# Mutating a minibinder against a dockerin domain-containing protein

The target is a dockerin domain-containing protein from Eubacteriales: MNKKILLTIITVTCLTAGCTKTAPSVRLQEKENTSASTSQENAITIQSSQEGNSQAAAETESKPDYSRYLKKNWIRSTDTDFPENGGLSLVISSIKDGKIKGDISAVGSGPAYNMDNSGFEGTVDKDTAQCELVDDSRGNKGTVRLTFKSPGILEAAVAITERSEDNIMTLPEGTFEFTPDNLKRIEGFEPIEDQSFMVDLDSWGKVKFVSGKLTAGSHIPAVFYLTDEDGAIYYEFNTAFPYSVDVEAVSFKDLNKDGLKDIIIIVSDQYDGASGLPIANVCFQQEDGTFMTDYELCQEINDSGNNKDIKTVTNYVMNKK

The starting binder: MSQFEKFYDKLMKQVDEIPESELSENQKAAKKEVRKFFEENKDKNHQRLLRLLQEVLKFIMRR

Backbone model:
């Protein structure tokens, strides 16, 4: 029989980032290897005809634009419904002064769903990075070699070099291709264009804030993301709205005077019988770039009725004793 | 309490409010594994662990 029933109603309460489907391939990204031009090849997409030279990166004197790899949620290209049937994901959190840091994670397929995560740290040289795994909580040692193949394709070769004595699960070993998670992969995603916009956020730089709804199931959650201009997902906000709301207003403001822009989201509750009552959510940006919902504050704002527009919420939060 | 722990506590509260009768066998299994994973990793306070937890918790809450 099938997991079709499982797939029919997949309600995502928007508590988390990411999504479960593979992004469409956008491997068409940038073909103009800037300086390269010349001659290499290798998994280097040789072919391509484009270019008066070969392309793809590898042996050219130029290095990739590393910023295109940062902060995105990379999913192994074969894991089209991650995490439901398991798979791999990774994030590169920084590349600075020739050093790279990130995390790689695995989820086993059902029914095991064993979860593994390890940091990785290493050094970058042109289109590759040589990294060691840093603390998988199980005592295993290993390496990850990354290859920056194109702006939408990252390769990771994972090797476990020393296994813990306790016969502990490890990350899968092998060489895997990754593509960025993308809004296009999310079944039933419908953007709310007039509540989506470019914003300059301190930890994120210039990104797109995207509001939308997930309409594939019987529950219609509102969802909110930070993306690049092509829909590659950097972050999913954790909000606590009921299903079936309309997004009425979104604003980024430094509400607690820490120099980081926070977010206010106001929706109207369209649940049968709710008559469009407003609900406000406030999330504070943290130093690591995540947004933390202050549930107690949100409850105060909503219970007191100080939730009808951005100005009211802002005044309530900023004038709080 | 660390931000990682605060995040986990809020999400698991929502997950724990879902009656077991509304979860599939795979969702129940994933729920057990998420708890194990958190206990193994709670002292790390990593932003990236939040992403993995978010993905799996989202699957558990899908109905």

Every structure and outcome here is a computed prediction, and none is an experimental measurement.

## 1. E33Y

Q: Is the E33Y mutant predicted to be a poorer binder than the starting design?

A: Yes, a much poorer one. E33, in the binder's second helix, lies against target Y113, N114 and M115. With tyrosine there, no reliable bound structure emerges. The ring may be too bulky, or the carboxylate may matter, but there are no new contacts to check. We keep the starting sequence as the working design.

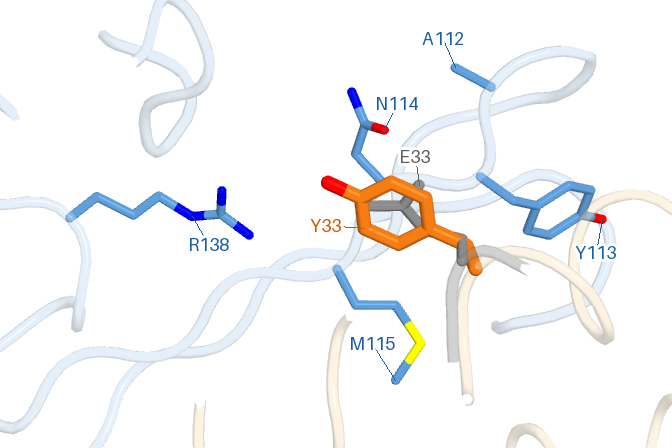
E33Y near target Y113, N114 and M115, with the old side chain in gray, the new one in orange and target residues in blue. Only one of the repeated predictions is pictured each time, with dashes for its possible hydrogen bonds; only those that persist from model to model count as bonds in the text.

## 2. V56M

Q: What verdict would you give V56M for predicted binding?

A: Favourable; predicted binding goes up. In the binder's third helix, V56 touches target P83 and M115. Methionine keeps both and also reaches target V107 and Y113 as the pose shifts. Its longer, flexible side chain probably fills this hydrophobic patch better than a short, branched valine. V56M joins the working design.

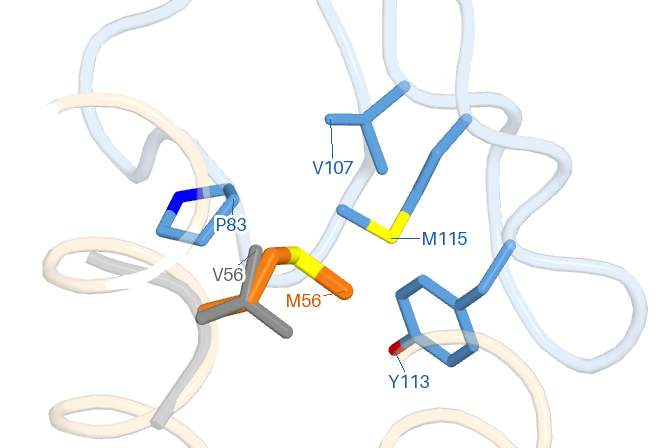
V56M with target P83, V107, Y113 and M115.

## 3. K10A and R62K

Q: How does predicted affinity change with K10A and R62K?

A: It falls. Binder K10, in the first helix, only grazes target Y295, and alanine makes no lasting contact. Near the binder's C-terminus, K62 keeps the salt bridge that R62 makes with target E84. The pose shifts, adding hydrogen bonds from binder R51 to the backbone of target Y234 and from binder E55 to target N73. These contacts don't explain the drop, and we leave both mutations behind.

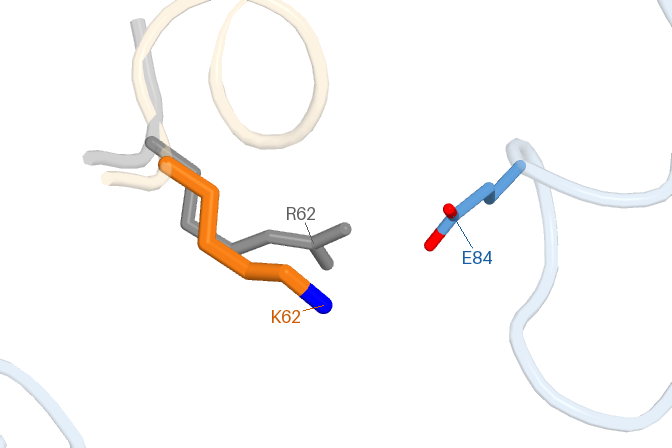
R62K beside target E84.

## 4. V34I and R51E

Q: What's the predicted binding outcome of V34I with R51E?

A: A large reduction. V34, in the binder's second helix, rests on target M115, while R51, in the third, lies against target N73 and V91. Neither replacement holds a steady contact. The binder resettles with some new contacts, but its A29, L49 and L52 lose their packing on target P111, N117 and M115, respectively.

Reversing a charge on a target rich in acidic residues is a plausible cause, though the extra bulk at position 34 could also contribute. Neither mutation is kept.

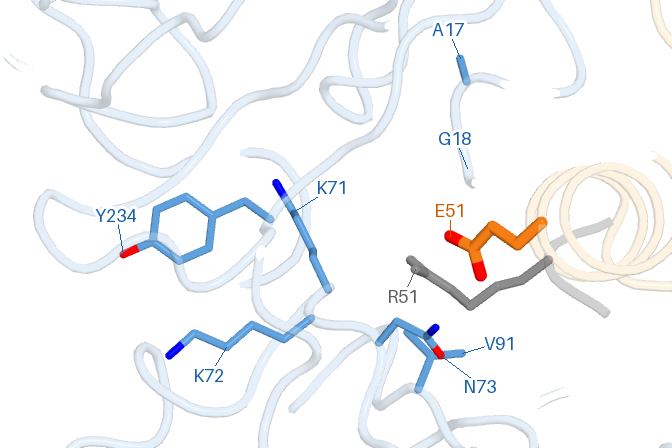
R51E with target K71, K72, N73, V91 and Y234.

## 5. L11Y and F59M

Q: Do L11Y and F59M make a poorer predicted binder than the working design?

A: Yes, a poorer one. L11, in the binder's first helix, touches target V12, a contact tyrosine does not maintain. In the third helix, F59 sits against target E84 and Y113; methionine keeps those and adds target P83. Binder V34 also comes off target M115. A flat ring may suit position 59 better than a flexible chain, but L11Y could equally be responsible. The working design stays as it is.

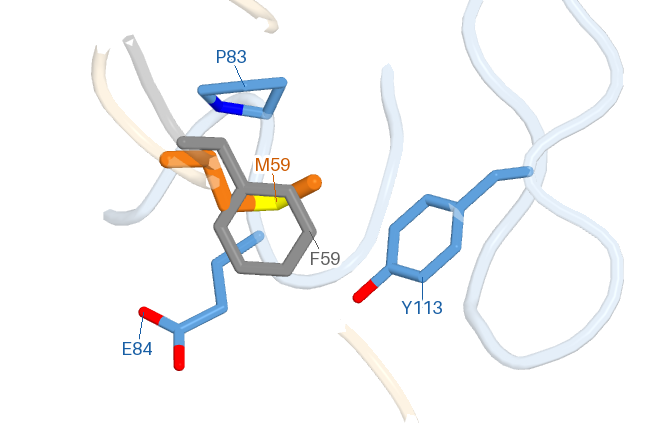
F59M with target P83, E84 and Y113.

## 6. R48Q

Q: What's the verdict on R48Q for predicted binding?

A: Neutral; predicted binding is essentially flat. R48, early in the binder's third helix, leans on target D103 and hydrogen-bonds to the backbone of target V134. Glutamine gives up that bond but packs against target D103 and V91. In the shifted pose, binder V34 leaves target M115 and binder R51 leaves target V91. A positive charge seems dispensable here, but with nothing gained we keep R48.

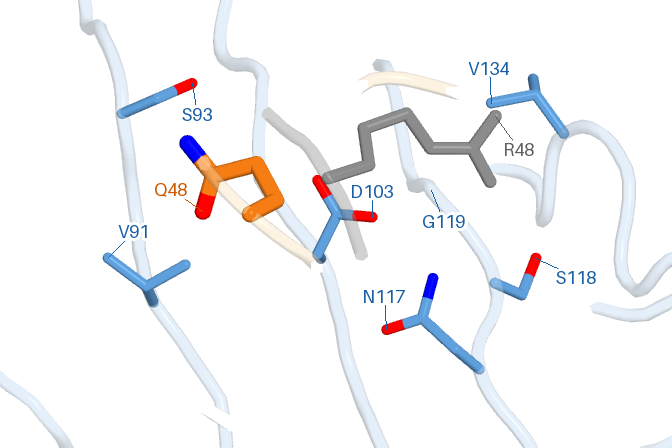
R48Q with target V91, D103, N117 and V134.

## 7. V15A

Q: What does V15A do to predicted affinity?

A: It holds steady. Position 15, in the binder's first helix, has no persistent target contact as either valine or alanine, so trimming it probably costs the interface little. The working design keeps V15.

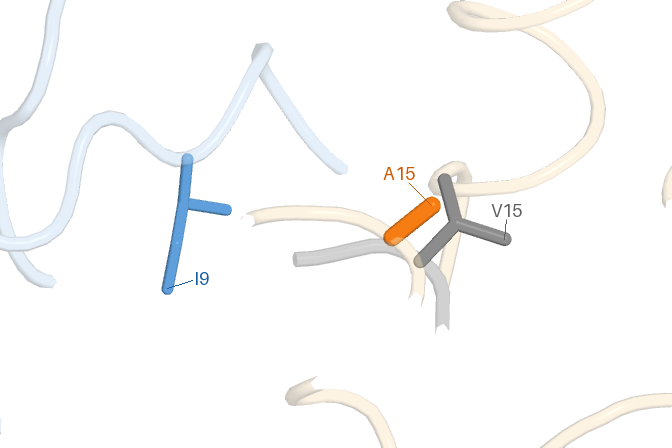
V15A near target I9.

## 8. N26I and E33M

Q: What's the modelled binding outcome of N26I with E33M?

A: A steep reduction. Both positions are in the binder's second helix, where N26 touches target Y113 and E33 spans target Y113, N114 and M115. With both made hydrophobic, the complex cannot be placed with confidence.

This echoes E33Y and hints that glutamate offers something, perhaps its charge, that neither tyrosine nor methionine supplies. N26I may share the blame, and both mutations are dropped.

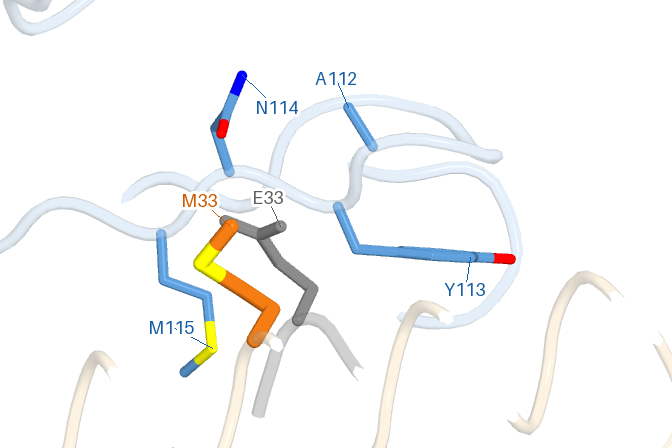
E33M with target A112, Y113, N114 and M115.

## 9. K44N and M61F

Q: Is the mutant with K44N and M61F expected to bind more poorly than the working design?

A: Yes, far more poorly. K44, in the loop before the binder's third helix, hydrogen-bonds to target S137 and the backbone of target D135, and also packs on S137. The shorter asparagine retains only the hydrogen bond to S137. Binder position 61, late in the third helix, touches target I9 as either methionine or phenylalanine.

The pose moves, and binder R48 gains a salt bridge to target D135. Losing lysine's reach and charge may hurt, but the contacts don't clearly account for so large a fall. We keep neither mutation.

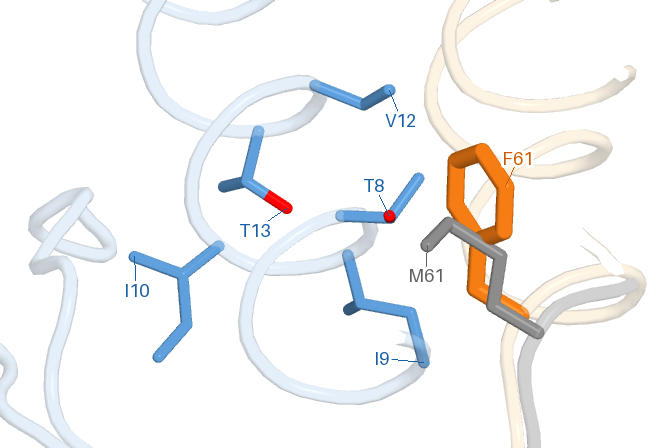
M61F with target T8, I9, I10, V12 and T13.

## 10. A30G

Q: How would you judge A30G for predicted binding?

A: Unfavourable; predicted binding goes down. A30, in the binder's second helix, sits against target Y113, which glycine only brushes. The pose shifts and binder V34 loses target M115, although that also happens in the neutral R48Q mutant. More likely, the cost comes from removing a methyl group from beside the ring, along with glycine's tendency to loosen helices. A30 stays.

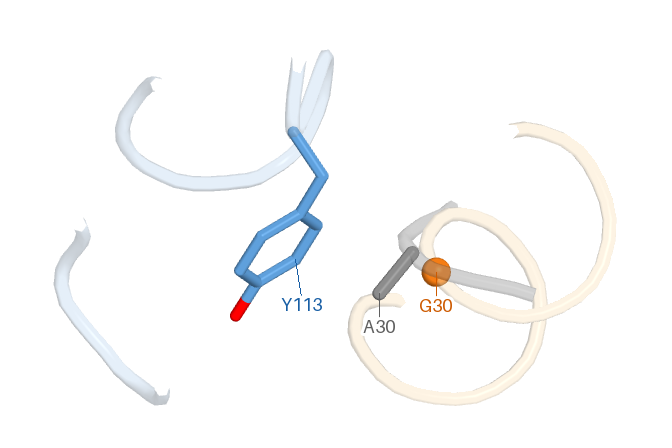
A30G beside target Y113.

## 11. E40P

Q: How does predicted affinity respond to E40P?

A: It rises. E40, in the loop after the binder's second helix, makes only glancing contact with target S137 and R138, and proline has no steady contact at all. The pose shifts, however. Binder F38 now packs on target M115, binder Q54 hydrogen-bonds to the backbone of target E236, and binder R62 pairs with target E187. Meanwhile, binder R51 and M56 let go of target V91 and Y113, respectively.

The benefit is probably indirect: proline restricts the backbone and may set the neighbouring helices in a better arrangement. E40P joins V56M in the working design.

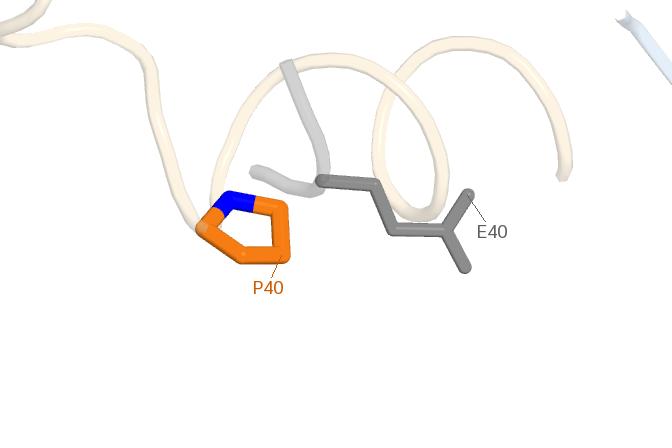
E40P, with the old binder laid onto the new pose and no target residue close enough to draw.

## 12. Q3V

Q: What's the predicted binding outcome of Q3V?

A: No meaningful shift. Near the start of the binder's first helix, glutamine and valine both touch target M292, so this contact seems indifferent to polarity. The pose moves and binder R62 loses its salt bridge to target E187, at no evident cost. We keep Q3.

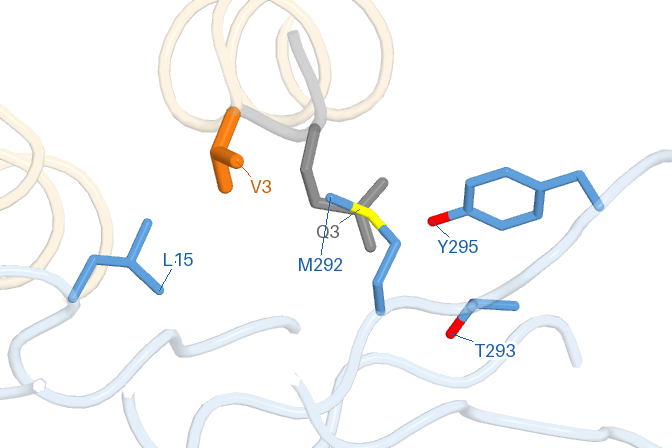
Q3V with target L15, M292, T293 and Y295.

## 13. F37E and M61Y

Q: Do F37E and M61Y give a poorer predicted binder than the working design?

A: Yes, by a wide margin. F37, in the binder's second helix, covers target M115 and D116. Glutamate still touches M115 and forms a salt bridge with target R138. Binder M61 skims target Y243, while tyrosine finds no stable partner.

The shifted pose adds some contacts, but binder Q54 loses its hydrogen bond to target E236, and binder E55 and R62 lose their salt bridges to target R185 and E84, respectively. A charged group may be a poor substitute for the ring at position 37, though M61Y clouds that reading. Both are discarded.

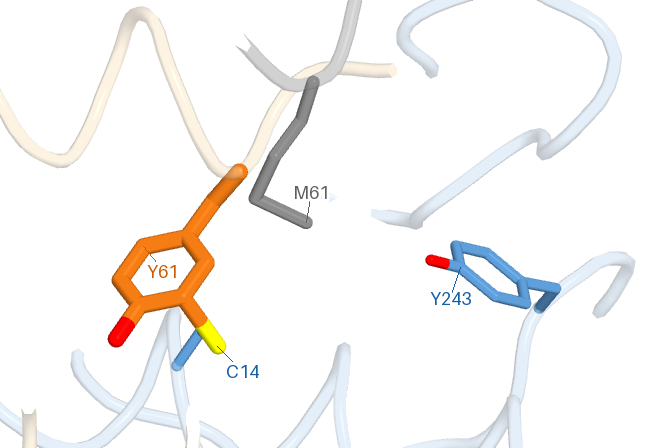
M61Y with target C14 and Y243.

## 14. F37I

Q: What verdict does F37I earn for predicted binding?

A: Strongly unfavourable; predicted binding drops sharply. Replacing the binder's ring over target M115 and D116 with isoleucine leaves no dependable bound structure. Hydrophobicity alone is apparently not enough. The site seems to need phenylalanine's broad, flat shape, which glutamate also lacks. F37 stays.

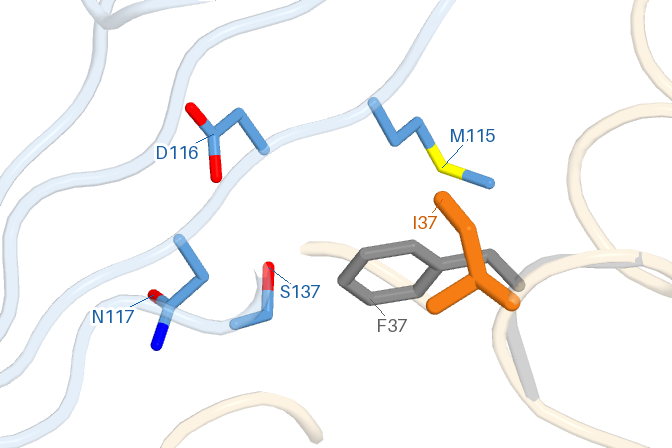
F37I laid onto the earlier design's pose, with target M115, D116, N117 and S137.

## 15. Q14K and E55Y

Q: How does predicted affinity change with Q14K and E55Y?

A: It rises. In the binder's first helix, Q14 has no steady contact, whereas lysine reaches target I10. In the third helix, E55 packs on target F82 and P83 and pairs with target R185, but sits close to the like charges of target D181 and E236. Tyrosine gives up the salt bridge, keeps the packing, extends it to target N73 and I75, and hydrogen-bonds to N73 and D181.

As the pose shifts, binder M56 regains target Y113, and binder R48 trades a salt bridge with target D103 for a hydrogen bond to target N117. Replacing charge repulsion with a ring that both packs and hydrogen-bonds is an appealing explanation, but neither mutation is tested alone. Both are carried forward.

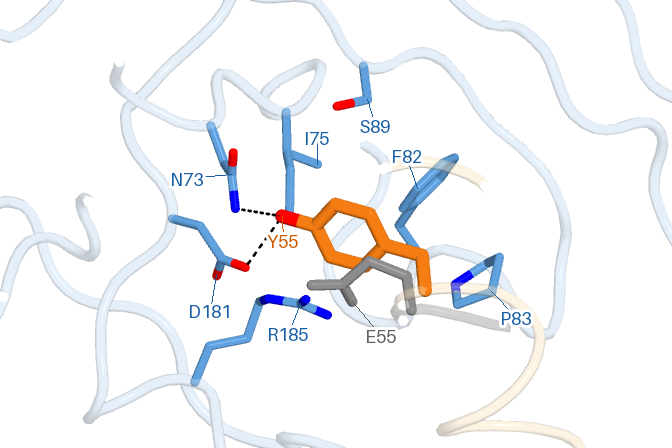
E55Y with target N73, I75, F82, P83, D181 and R185.

## The final design

The best design combines Q14K, E40P, E55Y and V56M. Its modelled interface is confident, and it is predicted to bind far better than the starting design.

Final sequence: MSQFEKFYDKLMKKVDEIPESELSENQKAAKKEVRKFFEPNKDKNHQRLLRLLQYMLKFIMRR

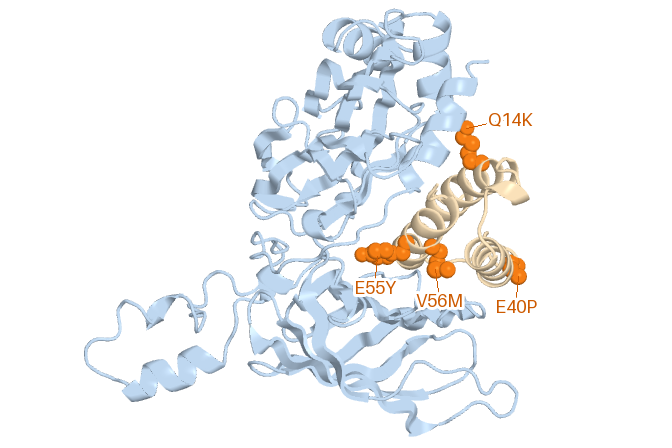
The final complex, with the target in pale blue, the binder in pale orange and the side chains that differ from the start as orange spheres.

## What this target wants

The predictions favor close packing around target Y113 and M115. On the binder's second helix, that means alanine at 30, glutamate at 33 and phenylalanine at 37. On the third, they favor a long hydrophobic side chain at 56, reaching target P83 and V107, with L52 and F59 packing nearby. Tyrosine at 55 appears to suit the mixed surface of target N73, F82 and D181, though it arrives together with K14.

Around this core, binder K58 and R62 pair with target E236 and E84, and proline at binder position 40 seems to help through backbone shape. Binder positions 3, 15 and 48 tolerate the substitutions tried.

The clearest things to avoid in the binder are glycine at 30, tyrosine at 33 and isoleucine at 37. The predictions also caution against an acidic residue at 37 or 51, a shorter side chain at 44 and aromatic rings at 61, although that evidence comes only from paired mutations.